# Side-chain changes in a nanobody against an Smr domain-containing protein

The target was an Smr domain-containing protein from a Rhodothermaceae bacterium.

Target sequence: MMNPRLTDDGIRPELDLHGCTVNEALKLARQLIIESVRRGRDSVRLIHGKSTSTPGNRTIKSALTELIDSSELALHVSGAFKSEGHMIIALRRRGNRHIPGRMTLRNISHS

Starting nanobody, numbered sequentially along the chain: QVQLQESGGGLVQPGGSLRLSCAASGTDYRLFFMGWYRQAPGKERELVASINNVEKTNYAESVEGRFTISRDNVKNTLYLQMNSLKPEDTAMYYCRDYVNGSWGQGTQVTVSS

Predicted structure:
Amino acid sequence: MMNPRLTDDGIRPELDLHGCTVNEALKLARQLIIESVRRGRDSVRLIHGKSTSTPGNRTIKSALTELIDSSELALHVSGAFKSEGHMIIALRRRGNRHIPGRMTLRNISHS
Amino acid sequence: QVQLQESGGGLVQPGGSLRLSCAASGTDYRLFFMGWYRQAPGKERELVASINNVEKTNYAESVEGRFTISRDNVKNTLYLQMNSLKPEDTAMYYCRDYVNGSWGQGTQVTVSS
Repeated sequence: MMNPRLTDDGIRPELDLHGCTVNEALKLARQLIIESVRRGRDSVRLIHGKSTSTPGNRTIKSALTELIDSSELALHVSGAFKSEGHMIIALRRRGNRHIPGRMTLRNISHS
Repeated sequence: QVQLQESGGGLVQPGGSLRLSCAASGTDYRLFFMGWYRQAPGKERELVASINNVEKTNYAESVEGRFTISRDNVKNTLYLQMNSLKPEDTAMYYCRDYVNGSWGQGTQVTVSS
């Protein structure tokens, strides 16, 4: 299975970040959240795998937690559910119309 | 399988109050991350309020201070207390389970003089 992977059913996109560096994971998560808000989606799922007991290293999970709670994304995020291997992020639609079409890794990286 | 059923809607005068309920049915189910949405005719469905598994809440600006989301984990029921209702609050109200991806069927709230 090739990672990272974005699977989108047209309603709630799911981004699998296994195998990403922390910086790659943050970039992709940021892009997905912003594009999902623009398209009027109500939530996204981020799959990051379990936090390990490896001391001293920043994990994808811990970095995403900081990003999701940051002021940078406060306009876009209305809430979050954080579990061992994934997060579900509720989005501030702010009246945006639902834009149909599936998101892909390629089309969330273009303006 | 989890089913969500909203209730408590109705016709009310401006300034009135209603309490919506969303009952979850199914075995071994928890209401970890829930929201209330509403959809008026001709408009997009919008988030009204949400509550996560650590009781952190969020509200749409249009309802802040008037609506309160809460949850009863013993009854597996989500609530929306709606006070100081305005005609603009008229909509079909839906319960959302973000973890399972489920929607309820909706309950109508109509605010008119």

All structures and binding outcomes described here were computed, and none was measured.

## Variant 1: F33→Y

In the starting nanobody, the first parent, F33 of CDR1 lay across a strand surface formed by the target's G79, A80, F81, I88 and A90. With tyrosine in its place, the modelled interaction became much weaker.

The variant could not be placed reliably on the target, so there were no new contacts to inspect. Tyrosine adds only a hydroxyl, which suggests that this nonpolar patch lacked either room for it or a hydrogen-bond partner. The parent was kept.

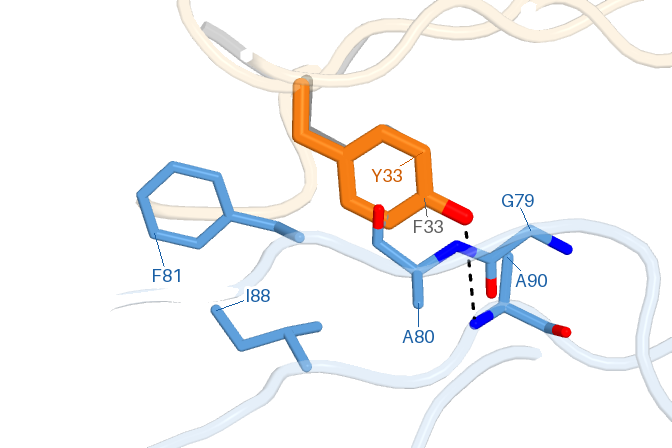
F33→Y beside target G79, A80, F81, I88 and A90, with the old side chain gray, the new one orange and target residues blue. Each close-up shows one of several predicted models, with close polar atoms joined by dashes; some don't hold up in repeat predictions, and the text doesn't count them.

## Variant 2: G101→I

G101, in the nanobody's CDR3, had no lasting contact with the target. Isoleucine there was expected to enhance affinity, and this variant became the parent.

The new side chain rested against the target's R12. Arginine has a long aliphatic stem beneath its charge, and covering that stem with a hydrophobic group plausibly extended the interface. Elsewhere, framework E44 picked up a contact with target N96.

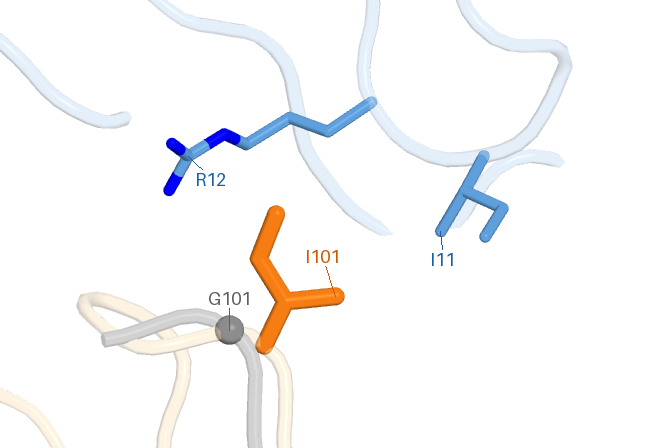
G101→I with target residues I11 and R12.

## Variant 3: F33→I/I101→F

Two nanobody positions traded side chains: F33, which covered the target patch around F81 and I88, and I101, which leaned on target R12. Predicted affinity fell sharply, and neither change was kept.

No dependable binding pose emerged. Isoleucine is hydrophobic but shorter and branched, so it may have covered the patch poorly compared with a flat ring. The phenylalanine at 101 could also have contributed.

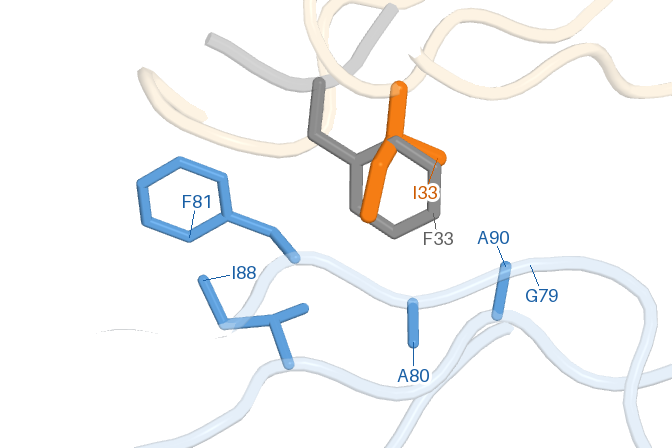
F33→I with target G79, A80, F81, I88 and A90.

## Variant 4: F33→W/I101→W

Tryptophan replaced both the nanobody's F33, on the target's nonpolar strand surface, and its I101, against target R12. The pair was expected to reduce affinity greatly, so the parent stood.

The nanobody no longer had a well-defined position on the target. An indole too bulky for position 33 would fit the earlier tyrosine result, although crowding at 101 was another possibility.

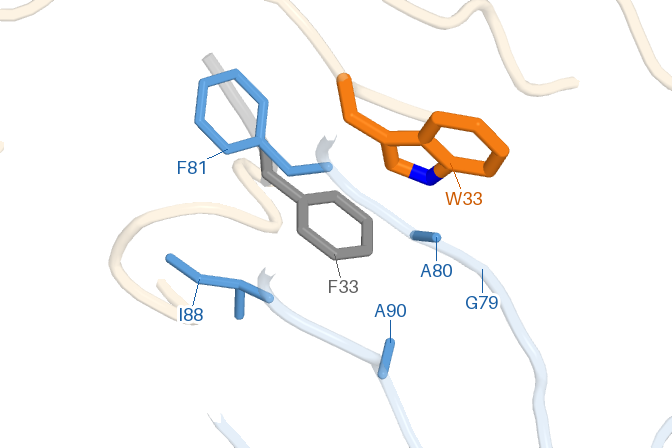
F33→W beside target G79, A80, F81, I88 and A90.

## Variant 5: F32→L/Y98→F

In the parent, F32 of CDR1 touched target F81, while Y98 of CDR3 lay against target A90 and made a backbone hydrogen bond to target R12. The modelled interaction got stronger with these changes, and both were carried forward.

L32 still met target F81. F98 kept the backbone bond and the A90 contact and also reached target S43, as the tyrosine had in the starting design. The gain came despite the loss of nanobody E44's contact with target N96 and of the salt bridge from nanobody R96 to target D42. Leucine may have fitted the F81 ring better, or removing the hydroxyl may have made residue 98 cheaper to bury. Neither change was tested alone.

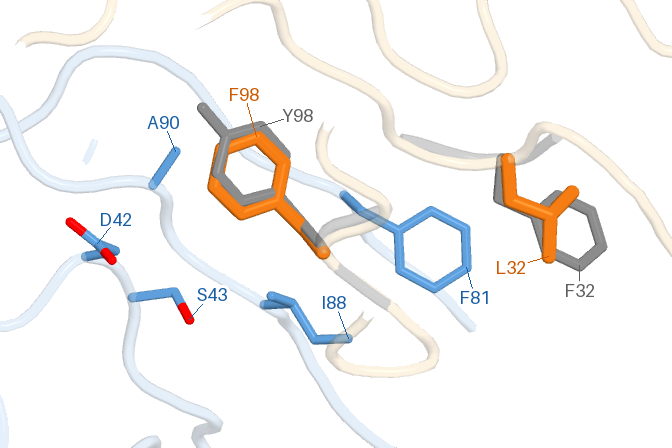
Y98→F and F32→L with target D42, S43, F81, I88 and A90.

## Variant 6: D28→N/N100→R

Neither D28 in CDR1 nor N100 in CDR3 touched the target consistently. Changing them together left predicted affinity about where it was, and the parent was retained.

The new side chains also stayed clear of the target, which probably explains why the more positive charge mattered little. The salt bridge between nanobody R96 and target D42 reappeared without evident benefit.

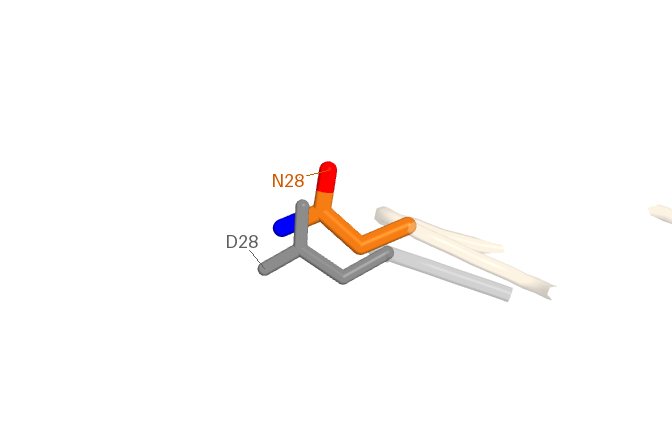
D28→N, with no target residue near enough to be drawn.

## Variant 7: F33→Y/N58→Q

Nanobody F33 covered the target patch around F81 and I88, while N58 of CDR2 sat against target S78 and hydrogen-bonded to its backbone. With tyrosine and glutamine at these positions, the modelled interaction grew far weaker, and the variant was dropped.

The complex was too uncertain for contacts to be read. F33→Y had done similar damage alone and was probably sufficient here, so little could be learned about the longer amide at 58.

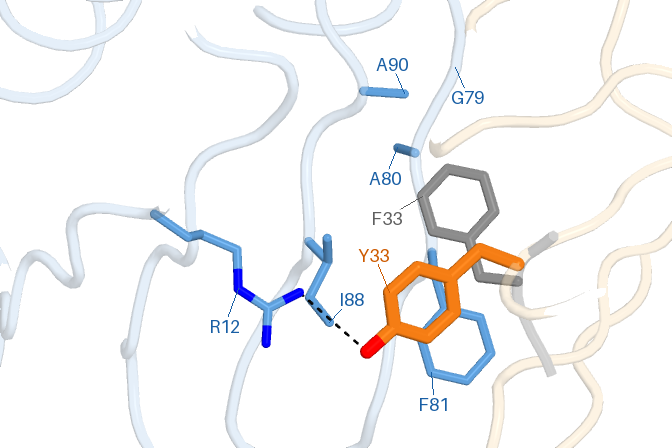
F33→Y with target R12, G79, A80, F81, I88 and A90.

## Variant 8: N53→D/F98→W

N53 of CDR2 touched target F81. F98 of CDR3 lay on target S43 and A90, with its backbone bonded to target R12. A large reduction in affinity was predicted for the double change, and the parent stayed.

No convincing arrangement of the two proteins was found. Aspartate would put a negative charge beside a nonpolar ring, and tryptophan might push CDR3 away from its backbone bond. Either could account for the loss.

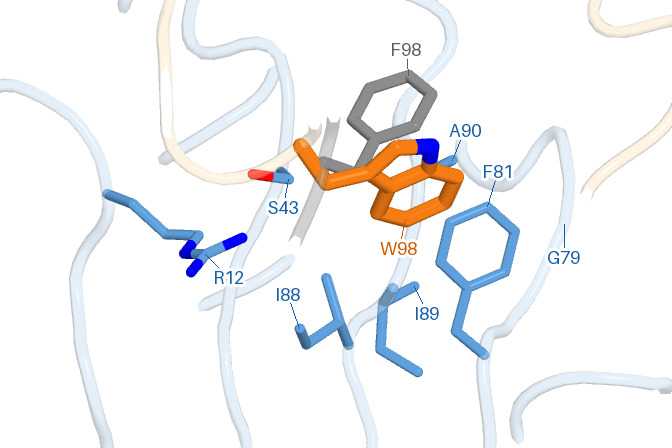
F98→W among target R12, S43, G79, F81, I88, I89 and A90.

## Variant 9: E55→D

E55, in CDR2, had no regular partner on the target. When it was shortened to aspartate, the modelled interaction was essentially unchanged, and the change was not adopted.

D55 kept the same charge and likewise stayed off the target, so the interface presumably had little to respond to. The bridge from nanobody R96 to target D42 formed here too.

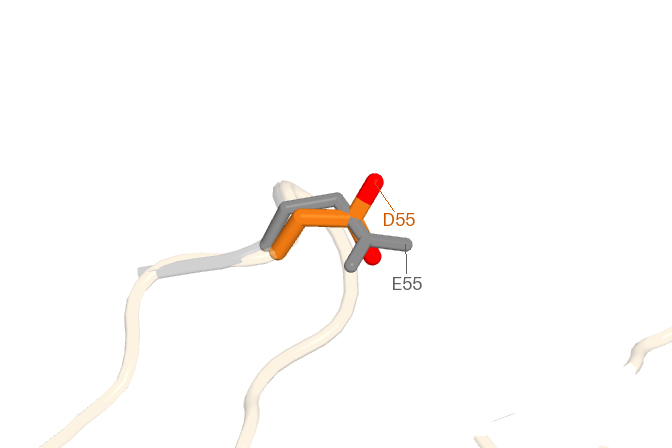
E55→D, with no target residue within drawing range.

## Variant 10: D28→N

This variant changed only D28, the CDR1 aspartate with no stable target contact. It was expected neither to enhance nor to reduce affinity appreciably, and the parent remained.

N28 found no partner either, suggesting that the charge at this position was unimportant. Nanobody R96 again paired with target D42, a bridge that seemed to come and go with little consequence.

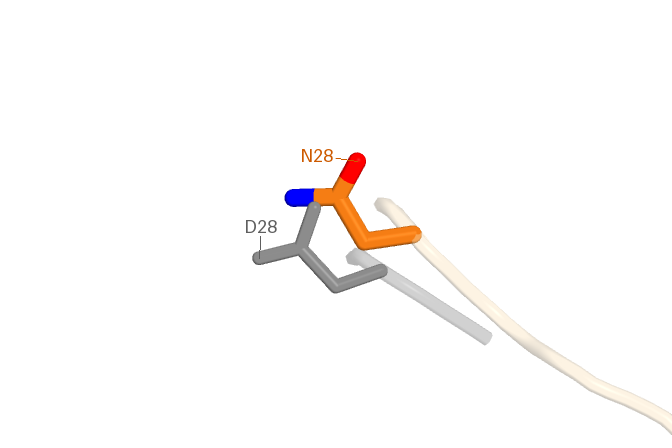
D28→N, too far from the target for any of its residues to appear.

## Variant 11: F33→I/I101→D

Isoleucine replaced the nanobody's F33 on the target's strand surface, and aspartate replaced its I101 beside target R12. The modelled interaction weakened drastically, and both changes were discarded.

Aspartate could in principle pair with arginine, but there was no trustworthy pose in which to look for such a bridge. F33→I had now accompanied a large loss with two very different residues at 101. That made it the likelier cause, though both variants had also given up I101.

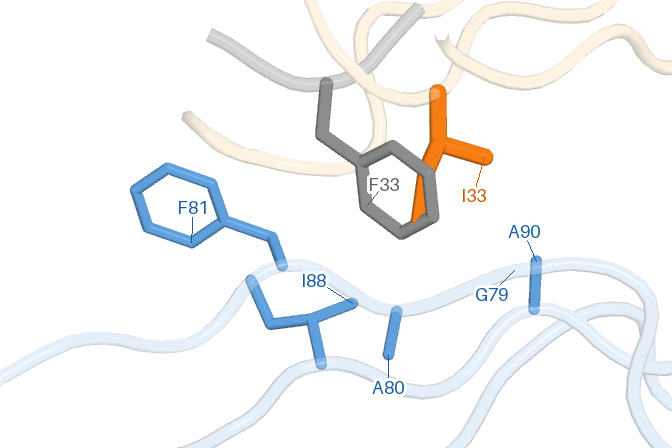
F33→I shown against target G79, A80, F81, I88 and A90.

## Variant 12: D28→N/Y29→S

D28 and Y29 were neighbours in CDR1, and neither held a steady contact with the target. Together the changes were expected to enhance affinity, and the variant became the new parent.

N28 and S29 did not engage the target either. Since D28→N alone had been neutral in the same parent, the gain probably depended on Y29→S, by itself or in combination. The bridge from nanobody R96 to target D42 returned, but it had also done so in neutral variants, so the contacts did not explain the result. An effect on the shape of CDR1 is only a guess.

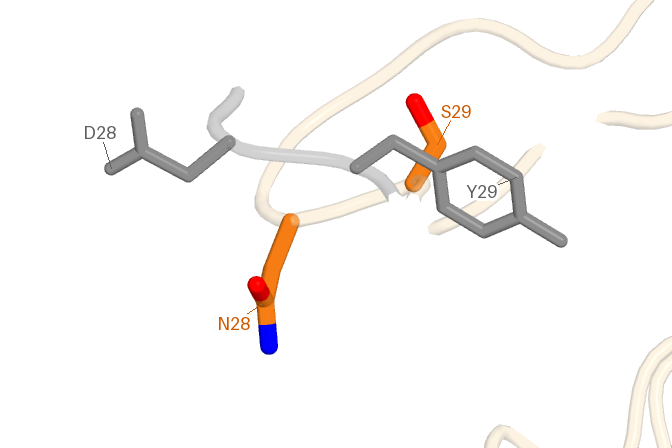
D28→N and Y29→S, with no target residue close enough to show.

## Variant 13: L32→F/Y59→R

Nanobody L32, against target F81, reverted to phenylalanine, while Y59 of CDR2, which only grazed target R92, became arginine. The modelled interaction got weaker, and the parent was kept.

F32 still touched target F81, and R59 made no persistent contact. A preference for leucine at 32 would agree with variant 5, but a new positive charge near target R92 could also have been unfavorable. The two effects could not be separated.

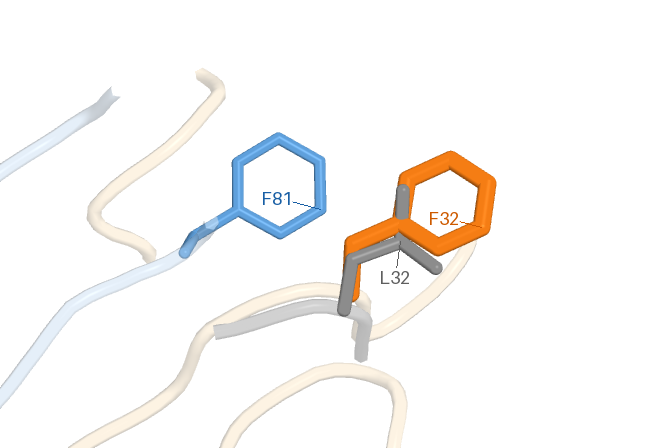
L32→F next to target F81.

## Variant 14: N52→F/I101→S

N52 of CDR2 hydrogen-bonded to the backbone of target A80, and I101 of CDR3 lay along target R12. Replacing both was expected to reduce affinity severely, and the variant was set aside.

Its placement on the target was unresolved. Phenylalanine cannot make the asparagine's hydrogen bond and needs more room, while serine offers little of isoleucine's nonpolar surface, so both changes may have hurt.

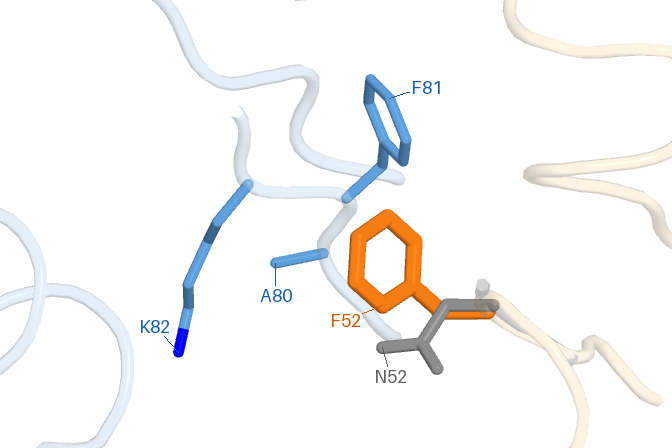
N52→F, with the variant laid onto the parent's pose, near target A80, F81 and K82.

## Variant 15: N52→E

Here nanobody N52, the partner of the target's A80 backbone, was changed on its own. With glutamate, the modelled interaction was much weaker, so asparagine stayed.

E52 still touched target A80, but the hydrogen bond was gone. An amide can donate a hydrogen bond to a backbone carbonyl, whereas a carboxylate cannot. The change probably exchanged a satisfied polar contact for a partly buried, unpaired charge.

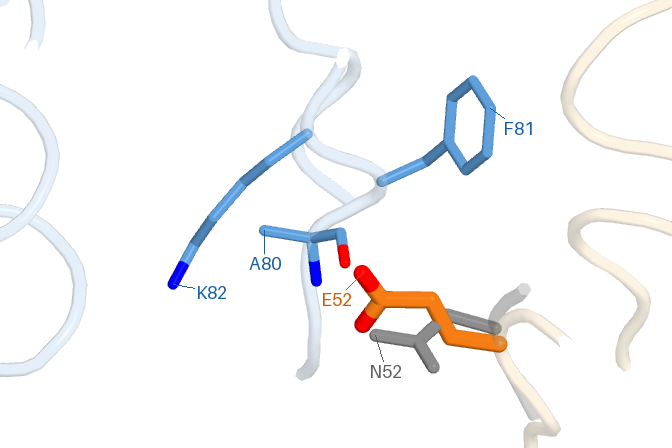
N52→E with target A80, F81 and K82.

## Variant 16: R96→K

In the parent, R96 of CDR3 formed a salt bridge with target D42. Lysine was expected to enhance affinity, and the change was kept.

K96 preserved the bridge, and the nanobody's framework R45 now formed one with D42 as well. The smaller head of lysine may have left room for both positive groups to approach the same carboxylate.

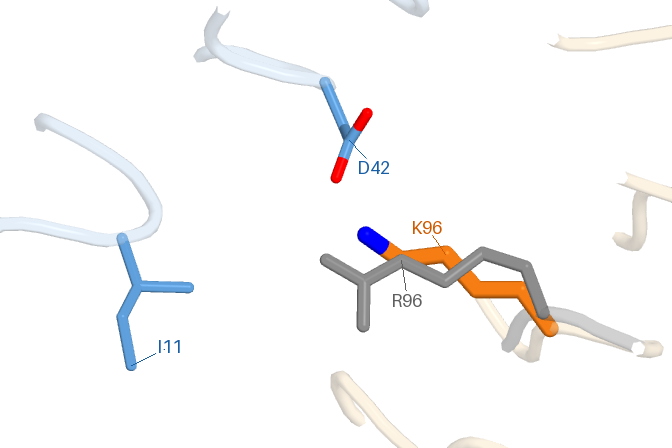
R96→K with target I11 and D42.

## The resulting design

Variant 16 was the best overall, carrying D28→N/Y29→S/F32→L/R96→K/Y98→F/G101→I. Its modelled interaction was much stronger than that of the starting nanobody, and its interface was predicted with confidence.

Final sequence: QVQLQESGGGLVQPGGSLRLSCAASGTNSRLLFMGWYRQAPGKERELVASINNVEKTNYAESVEGRFTISRDNVKNTLYLQMNSLKPEDTAMYYCKDFVNISWGQGTQVTVSS

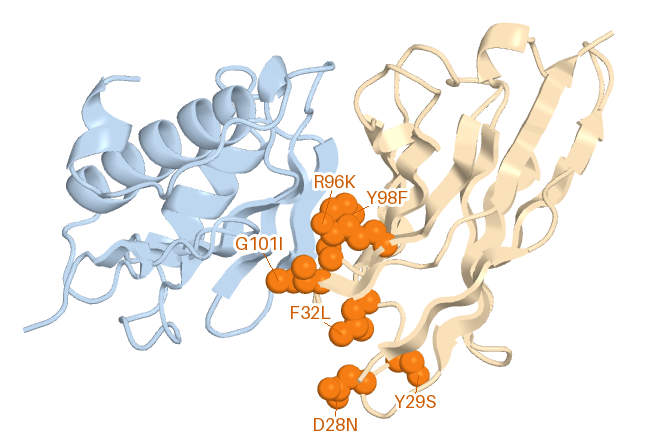
The whole final complex, with the target pale blue, the nanobody pale orange and the side chains that differ from the start as orange spheres.

## What this target wants from a binder

The predictions favored closely fitting nonpolar side chains over the target's G79, A80, F81, I88 and A90. Nanobody F33 sat at the centre, with L32, F98 and V99 around it and N53 also touching target F81. Isoleucine at 101 extended this packing to target R12.

Around that core, the models favored neutral amides at nanobody positions 52 and 58, bonded to the backbones of target A80 and S78, while the backbone of F98 and V99 held target R12. Complementary charges completed the interface: nanobody K96, preferred over arginine, joined R45 at target D42, and nanobody E44 paired with target R93. Away from the contacts, serine at 29 was favored alongside N28 for reasons that remained unclear.

The clearest things to avoid were a hydroxyl on the ring at 33 and glutamate at 52, each predicted to be very costly alone. Every variant that replaced F33 or N52 fared much worse in the models. Aspartate at 53, tryptophan at 98, arginine at 59 and replacements for I101 also deserve caution, though each was seen only alongside another change.